The target was a PF07374 family protein from Peptoniphilus.

Target sequence: MSRLTPKQYLSQIRHLDSEINSNLLLIEDLKSRALKLGGFNTGDKVQNSKSNNFTNWIDKSVDLEKKIDRQIDKLVDLKDKINREINKMSNPLHRLILINHYILDRSLIEISSTYTYDYSYIKHAHGHALQEFKRCNEEIFK

Starting binder sequence: SPNMNFKGMSEPEALIAPFMASKLIKYAARRNPEKAEEVRRKYEEGARNGITPEEVEALEEELFQIILS

A model of the two together, with the target as the first chain:
Amino acid sequence: MSRLTPKQYLSQIRHLDSEINSNLLLIEDLKSRALKLGGFNTGDKVQNSKSNNFTNWIDKSVDLEKKIDRQIDKLVDLKDKINREINKMSNPLHRLILINHYILDRSLIEISSTYTYDYSYIKHAHGHALQEFKRCNEEIFK
Amino acid sequence: SPNMNFKGMSEPEALIAPFMASKLIKYAARRNPEKAEEVRRKYEEGARNGITPEEVEALEEELFQIILS
């Protein structure tokens, strides 16, 4: 139906970052649960049951670490690809905005403060930057 | 495994942060080995003296700026 907008396309980085952060939190939860089970079972004869449960949580942690490893590789590749697509644009302010906002995850207010621009000006320039990105990368948006 | 001193971080974050740093430093070194080494030394100093989550985030941003430069 509708094609991806430039904003939706560029937001892939943020979504992947969110997935990675969620998986980091899940590892924290898995490790916490394993620690509680280990502590509970330390002083009694249920070593086989404790060992099996601890092993299951460790296996899940290892699988999740492998997934996070692949996601980090994908994140680097995605940022690198999108950076190259941004650099096709001729307007240096448009490139600065898109790199800072989507690749470096800085808010538009943060960008305006960092580079001493009016926030309203940066908001409008962001909209124009998205239009230029689409024009320079039409193959993505067909 | 590499030991980094992570003040104010949860145990899972402390276990994953060296993994993230190692992978990003490898990518950054392809682009600019000298700058990547400067960031690696900051991680090592933080590991010895303690590093906050905010400091880790700043170092990761430095690495991505190198990777994309």

All structures and binding changes described here were computed by modelling each variant's interface, and none was measured.

The first mutant carried two changes in the binder's first helix, P to L at position 12 and Y to M at position 27. P12 had no regular partner, while Y27 hydrogen-bonded to target D73 and lay against V76. Predicted affinity fell relative to the starting design, and the mutant could not be placed reliably on the target. Losing the tyrosine hydroxyl may have mattered, but the two changes were not separated.

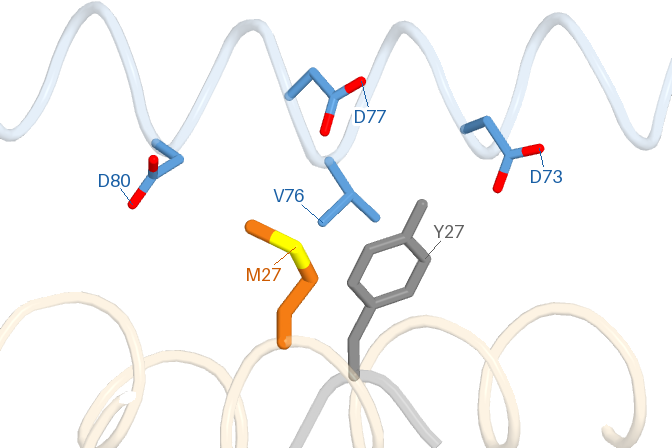
Y to M at position 27 beside target D73, V76, D77 and D80, with the old side chain gray, the new one orange and target residues blue. These views use one predicted model apiece and draw its polar contacts as dashes; the text goes by what most predictions agree on, which may be fewer bonds.

Next came L to N at position 68, in the third helix. L68 had rested against target K79, D80, N83 and I103, with a backbone hydrogen bond to N83. On this prediction, the change weakened binding. No dependable placement emerged, perhaps because this arrangement of the helices relied on leucine's nonpolar surface.

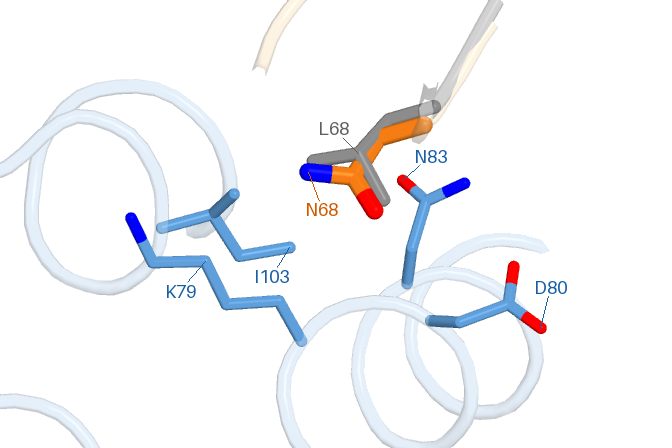
L to N at position 68, overlaid on the earlier pose, with target K79, D80, N83 and I103.

Y to W at position 27 was paired with F to D at position 64, altering the residues that met target D73 and V76, and K79, respectively. Swapping these in left a weaker predicted binder, of uncertain position. Either a bulkier ring at 27 or a lost ring at 64 could have been responsible.

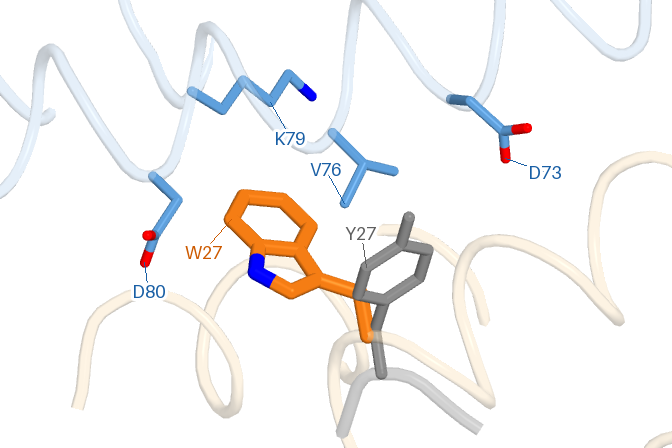
Y to W at position 27, with target D73, V76, K79 and D80.

L to V at position 68 shortened the side chain lying among target K79, D80, N83 and I103. The model suggested that this impaired binding, and it found no convincing complex. Valine is nonpolar but may have lacked the reach, and it is less suited to a helix.

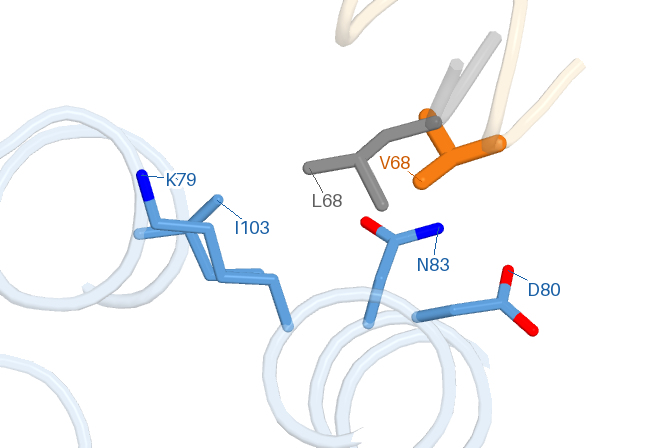
L to V at position 68, with target K79, D80, N83 and I103.

M to Q at position 20 replaced a first-helix residue that touched target I72. Set against the starting design, the mutant's predicted affinity came out behind. Its placement was unresolved, but a polar amide was plausibly a poorer neighbour for isoleucine.

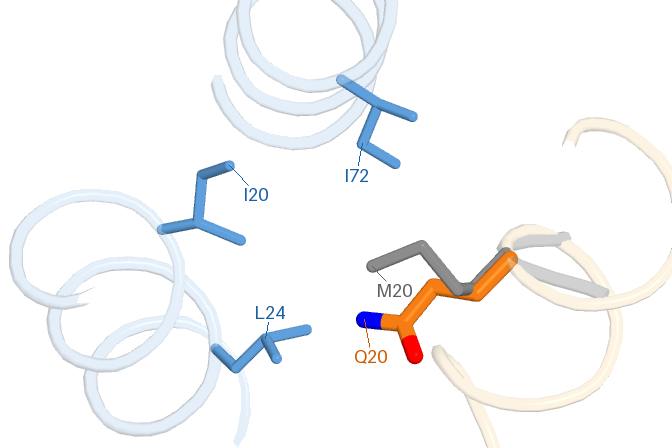
M to Q at position 20, overlaid on the earlier pose, with target I20, L24 and I72.

Y to N at position 27 exchanged the partner of target D73 and V76 for a small amide. Computed affinity dropped, again without a trustworthy complex, so the starting design remained the current lead. Asparagine can donate hydrogen bonds but was probably too short to reach D73.

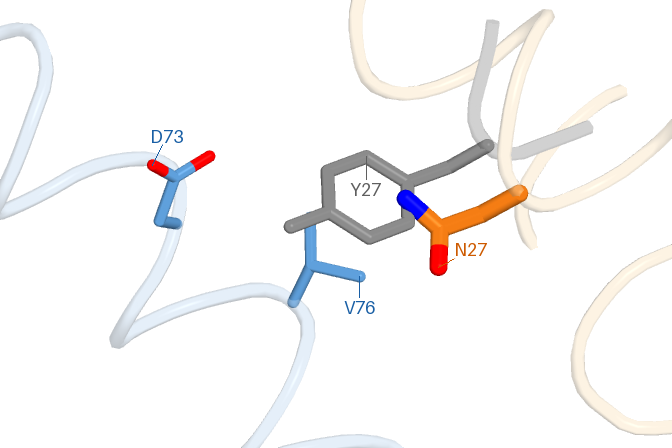
Y to N at position 27, with target D73 and V76.

I to R at position 16 altered a first-helix residue that leaned on target L24. Binding was predicted to be much stronger, and this mutant became the current lead. R16 kept the L24 contact, formed a salt bridge with target D17 and hydrogen-bonded to N21, while binder L15 also came against target L24. Arginine apparently suited this mixed surface, its stem covering the leucine and its charged tip reaching the polar residues beyond.

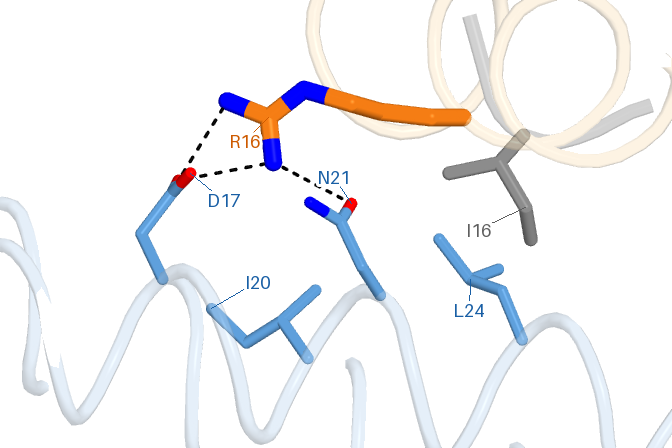
I to R at position 16, with the old binder overlaid on the new pose, beside target D17, I20, N21 and L24.

L to I at position 24 was combined with L to Q at position 68. Binder L24, in the first helix, only grazed target V76, whereas L68 met K79, D80 and N83. These changes left a far weaker predicted binder with no reliable placement. Earlier losses at 68 made glutamine a suspect, although branching at 24 could also have strained the helix.

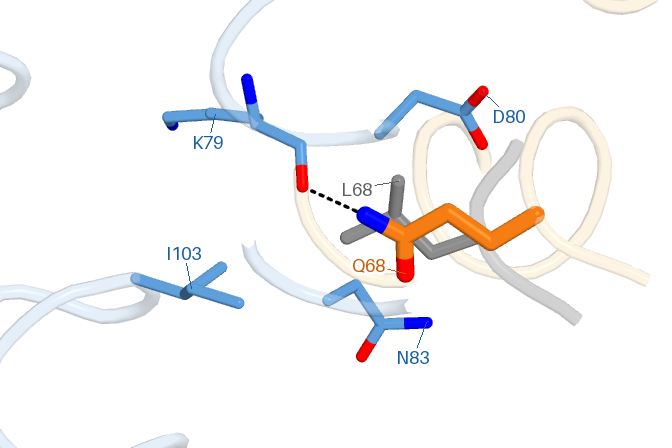
L to Q at position 68, with target K79, D80, N83 and I103.

The next mutant joined L to Y at position 24, near target V76, with E to A at position 61, where the third-helix glutamate touched target L104 and paired with R106. In the model, the pair severely impaired binding. Y24 merely brushed target L75, V76 and K79, and A61 had no lasting contact. Binder E57 took over the salt bridge to R106, so the loss may have reflected missing contact with L104 or poorly accommodated bulk at 24.

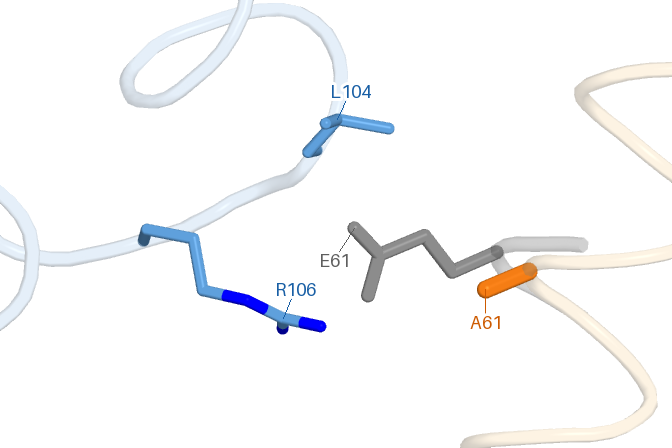
E to A at position 61, with target L104 and R106.

S to A at position 22 accompanied K to L at position 23, both in the first helix. S22 had no steady partner, but K23 lay against target D69 and I72 and formed salt bridges with D69 and D73. Predicted affinity came out far behind that of the current lead, and the complex was poorly defined. Removing a positive charge from this acidic patch was the likelier cause, though it was not tested alone.

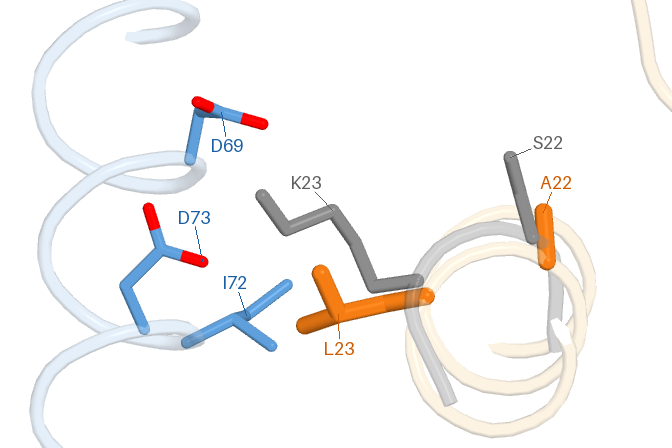
K to L at position 23 and S to A at position 22, overlaid on the earlier pose, with target D69, I72 and D73.

E to S at position 54 and E to K at position 57 changed two third-helix residues without regular target contacts. Predicted affinity rose, and both changes were carried forward. S54 stayed out of contact, while K57 lay against target D105 and hydrogen-bonded to its backbone. This new link to the loop may have helped, as may shedding negative charge near D105.

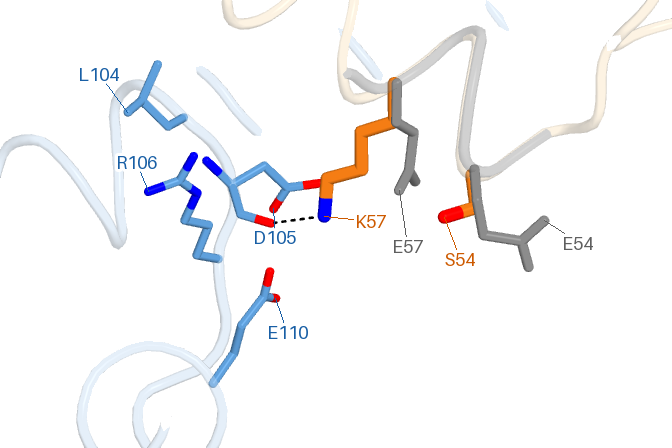
E to K at position 57 and E to S at position 54, with target L104, D105, R106 and E110.

L to N at position 68 was then tried on this new lead, in which L68 contacted target K79, D80, N83 and I103. The prediction was for much weaker binding. N68 retained only D80, suggesting that contact had been lost with nothing to compensate.

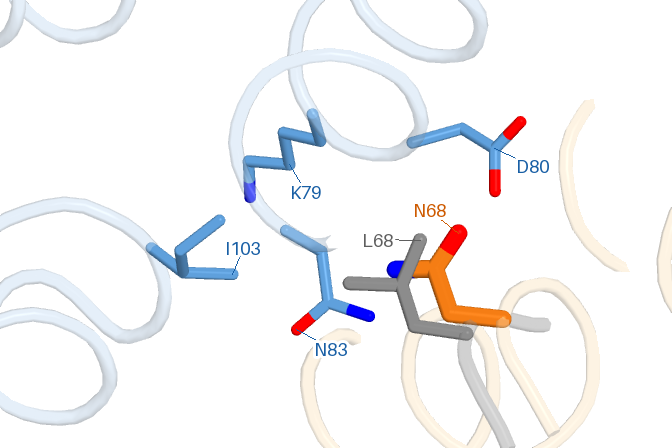
L to N at position 68, with target K79, D80, N83 and I103.

The same L to N at position 68 was next combined with S to K at position 22, where serine had no target partner. This left a far weaker predicted binder than the current lead. K22 found no partner either, and N68 only skimmed target K79, D80 and N83. The extra charge was seemingly in the wrong place to offset losing leucine.

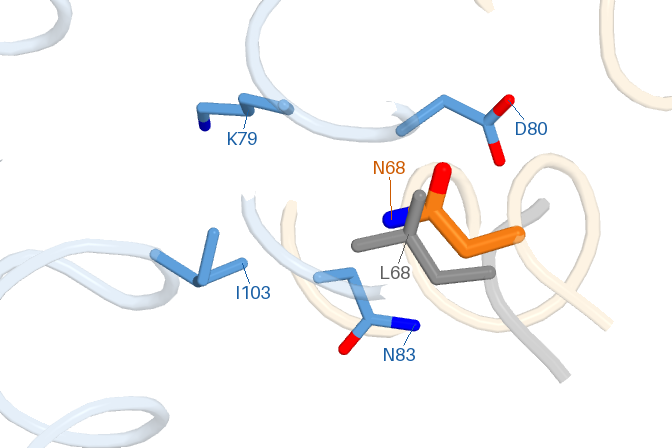
L to N at position 68, near target K79, D80, N83 and I103.

Another mutant coupled L to N at position 68 with Y to R at position 27, replacing the tyrosine that met target D73 and V76. The model indicated improved binding, and this became the current lead. R27 formed salt bridges with target D69 and D73, hydrogen-bonded to the D69 backbone and lay against I72. N68 touched target V76 and D80 and hydrogen-bonded to the V76 backbone. Binder K23 traded target D73 for E65, binder E61 traded R106 for K79, and binder E11 moved away from the like-charged target E28. Since N68 alone had fared badly on the same lead, arginine probably made the difference by engaging the acidic patch. Whether asparagine then helped or was merely tolerated remained unknown.

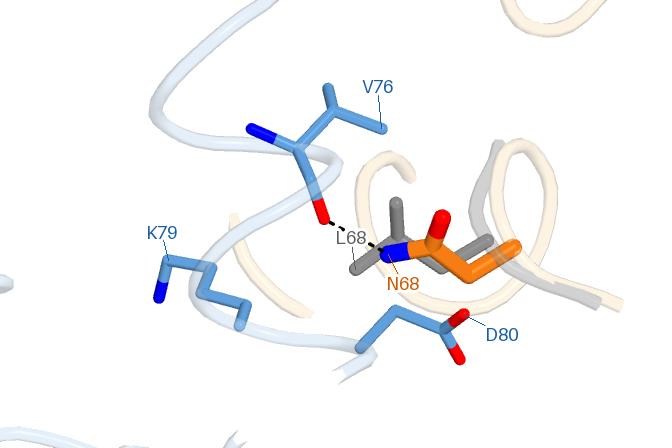
L to N at position 68, with the old binder overlaid on the new pose, beside target V76, K79 and D80.

R to L at position 16 was tested with E to D at position 61. R16 had engaged target D17 and N21, and E61 had met K79 and L104. Computed affinity came out far behind the current lead's, with no credible placement. Leucine could not reproduce arginine's polar bonds, consistent with the earlier result at 16, but the shorter acid may also have contributed.

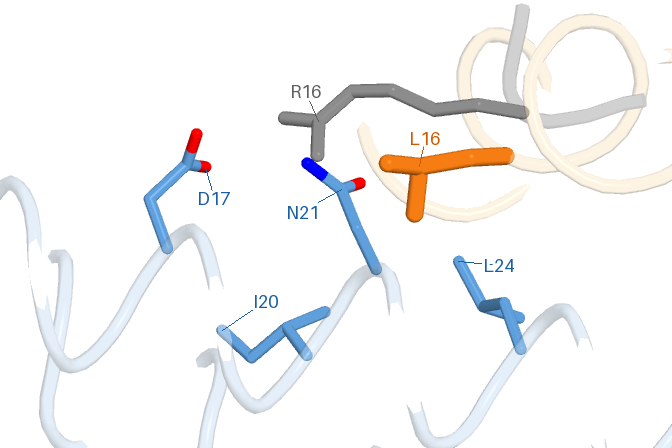
R to L at position 16, with target D17, I20, N21 and L24.

F to R at position 19 replaced a first-helix ring lying against target L24, E65 and I68. Predicted affinity fell sharply. The binder shifted, with R19 touching target L24 and I72 and pairing with E65, but also approaching the positive K31. Binder K23 lost E65, and R16 lost its hydrogen bond to N21 and neared target K79. A charge at this largely nonpolar site seemed to disrupt more than it added.

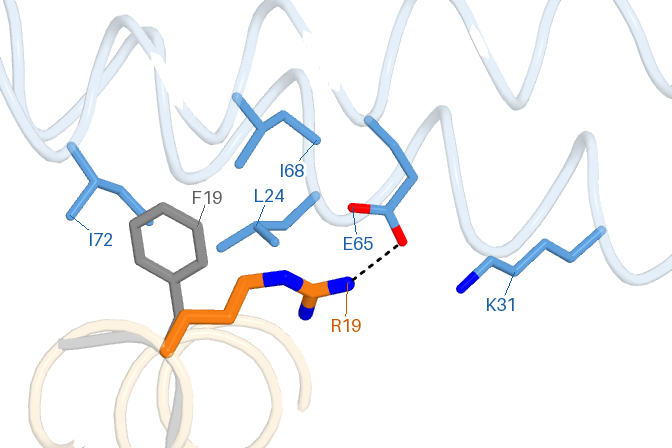
F to R at position 19, with the old binder overlaid on the new pose, beside target L24, K31, E65, I68 and I72.

P to L at position 12 was paired with E to Y at position 61. P12 now touched target L25, while E61 bridged to K79 and contacted L104. On this prediction, binding was about the same, and the current lead was kept. L12 reached target N21 as well as L25, Y61 hydrogen-bonded to N83 and lay against I99, I103 and L104, and binder S54 bonded to target E110. These gains may have roughly balanced the lost salt bridge.

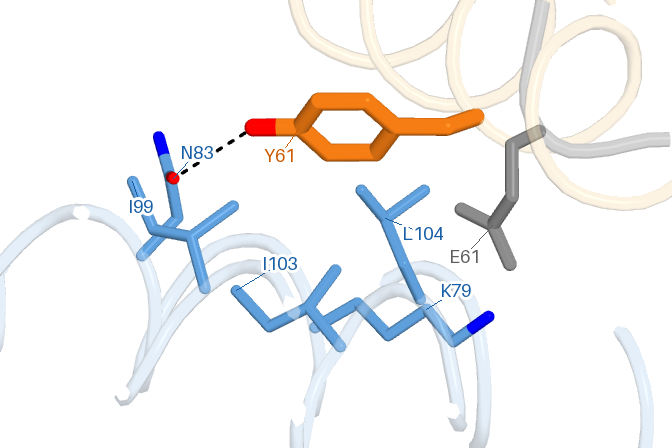
E to Y at position 61, with target K79, N83, I99, I103 and L104.

R to G at position 27 removed the side chain that engaged target D69, I72 and D73. This left a much weaker predicted binder. G27 made no lasting contact, and binder K23 returned to D73 at the expense of E65. Lysine alone apparently could not cover the acidic patch, and glycine may also have loosened the helix.

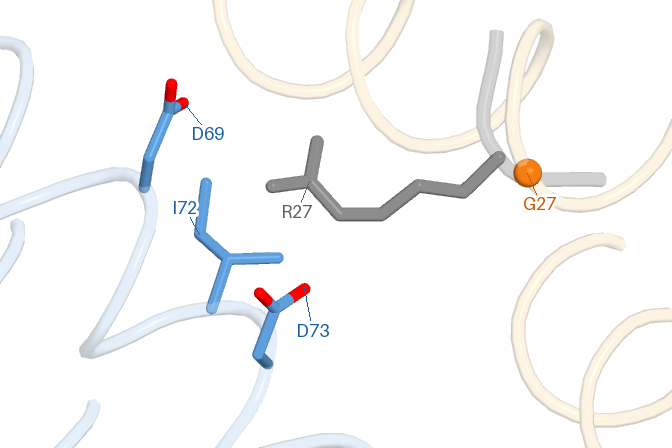
R to G at position 27, with target D69, I72 and D73.

The best design overall was therefore the mutant that introduced R27 and N68, which also carried R16, S54 and K57. It was predicted to bind far better than the starting design, through a confidently modelled interface.

Final binder sequence: SPNMNFKGMSEPEALRAPFMASKLIKRAARRNPEKAEEVRRKYEEGARNGITPSEVKALEEELFQIINS

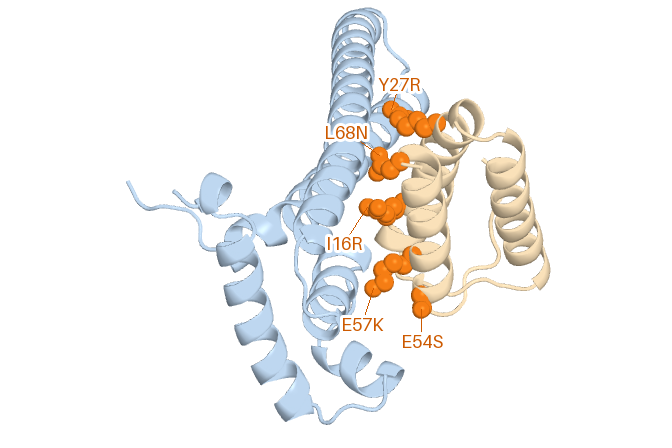
The final complex, with the target pale blue, the binder pale orange and side chains that differ from the start as orange spheres.

For this target, the predictions favored long, positive side chains facing its acidic residues: binder R16 at D17 and neighbouring N21, K23 and R27 along E65, D69 and D73, and, less certainly, K57 at the D105 loop. They favored nonpolar residues between these anchors, notably binder F19 against target L24 and I68, and M20 against I72. In the third helix, binder F64 covered target L75, V76 and K79, while position 61 appeared to need a side chain large enough to reach L104, either glutamate or tyrosine. Position 68 preferred leucine, with asparagine succeeding only alongside R27. The changes to avoid were those that stripped charge from the anchors, shortened residue 27, or put charged or polar groups at 19 and 20.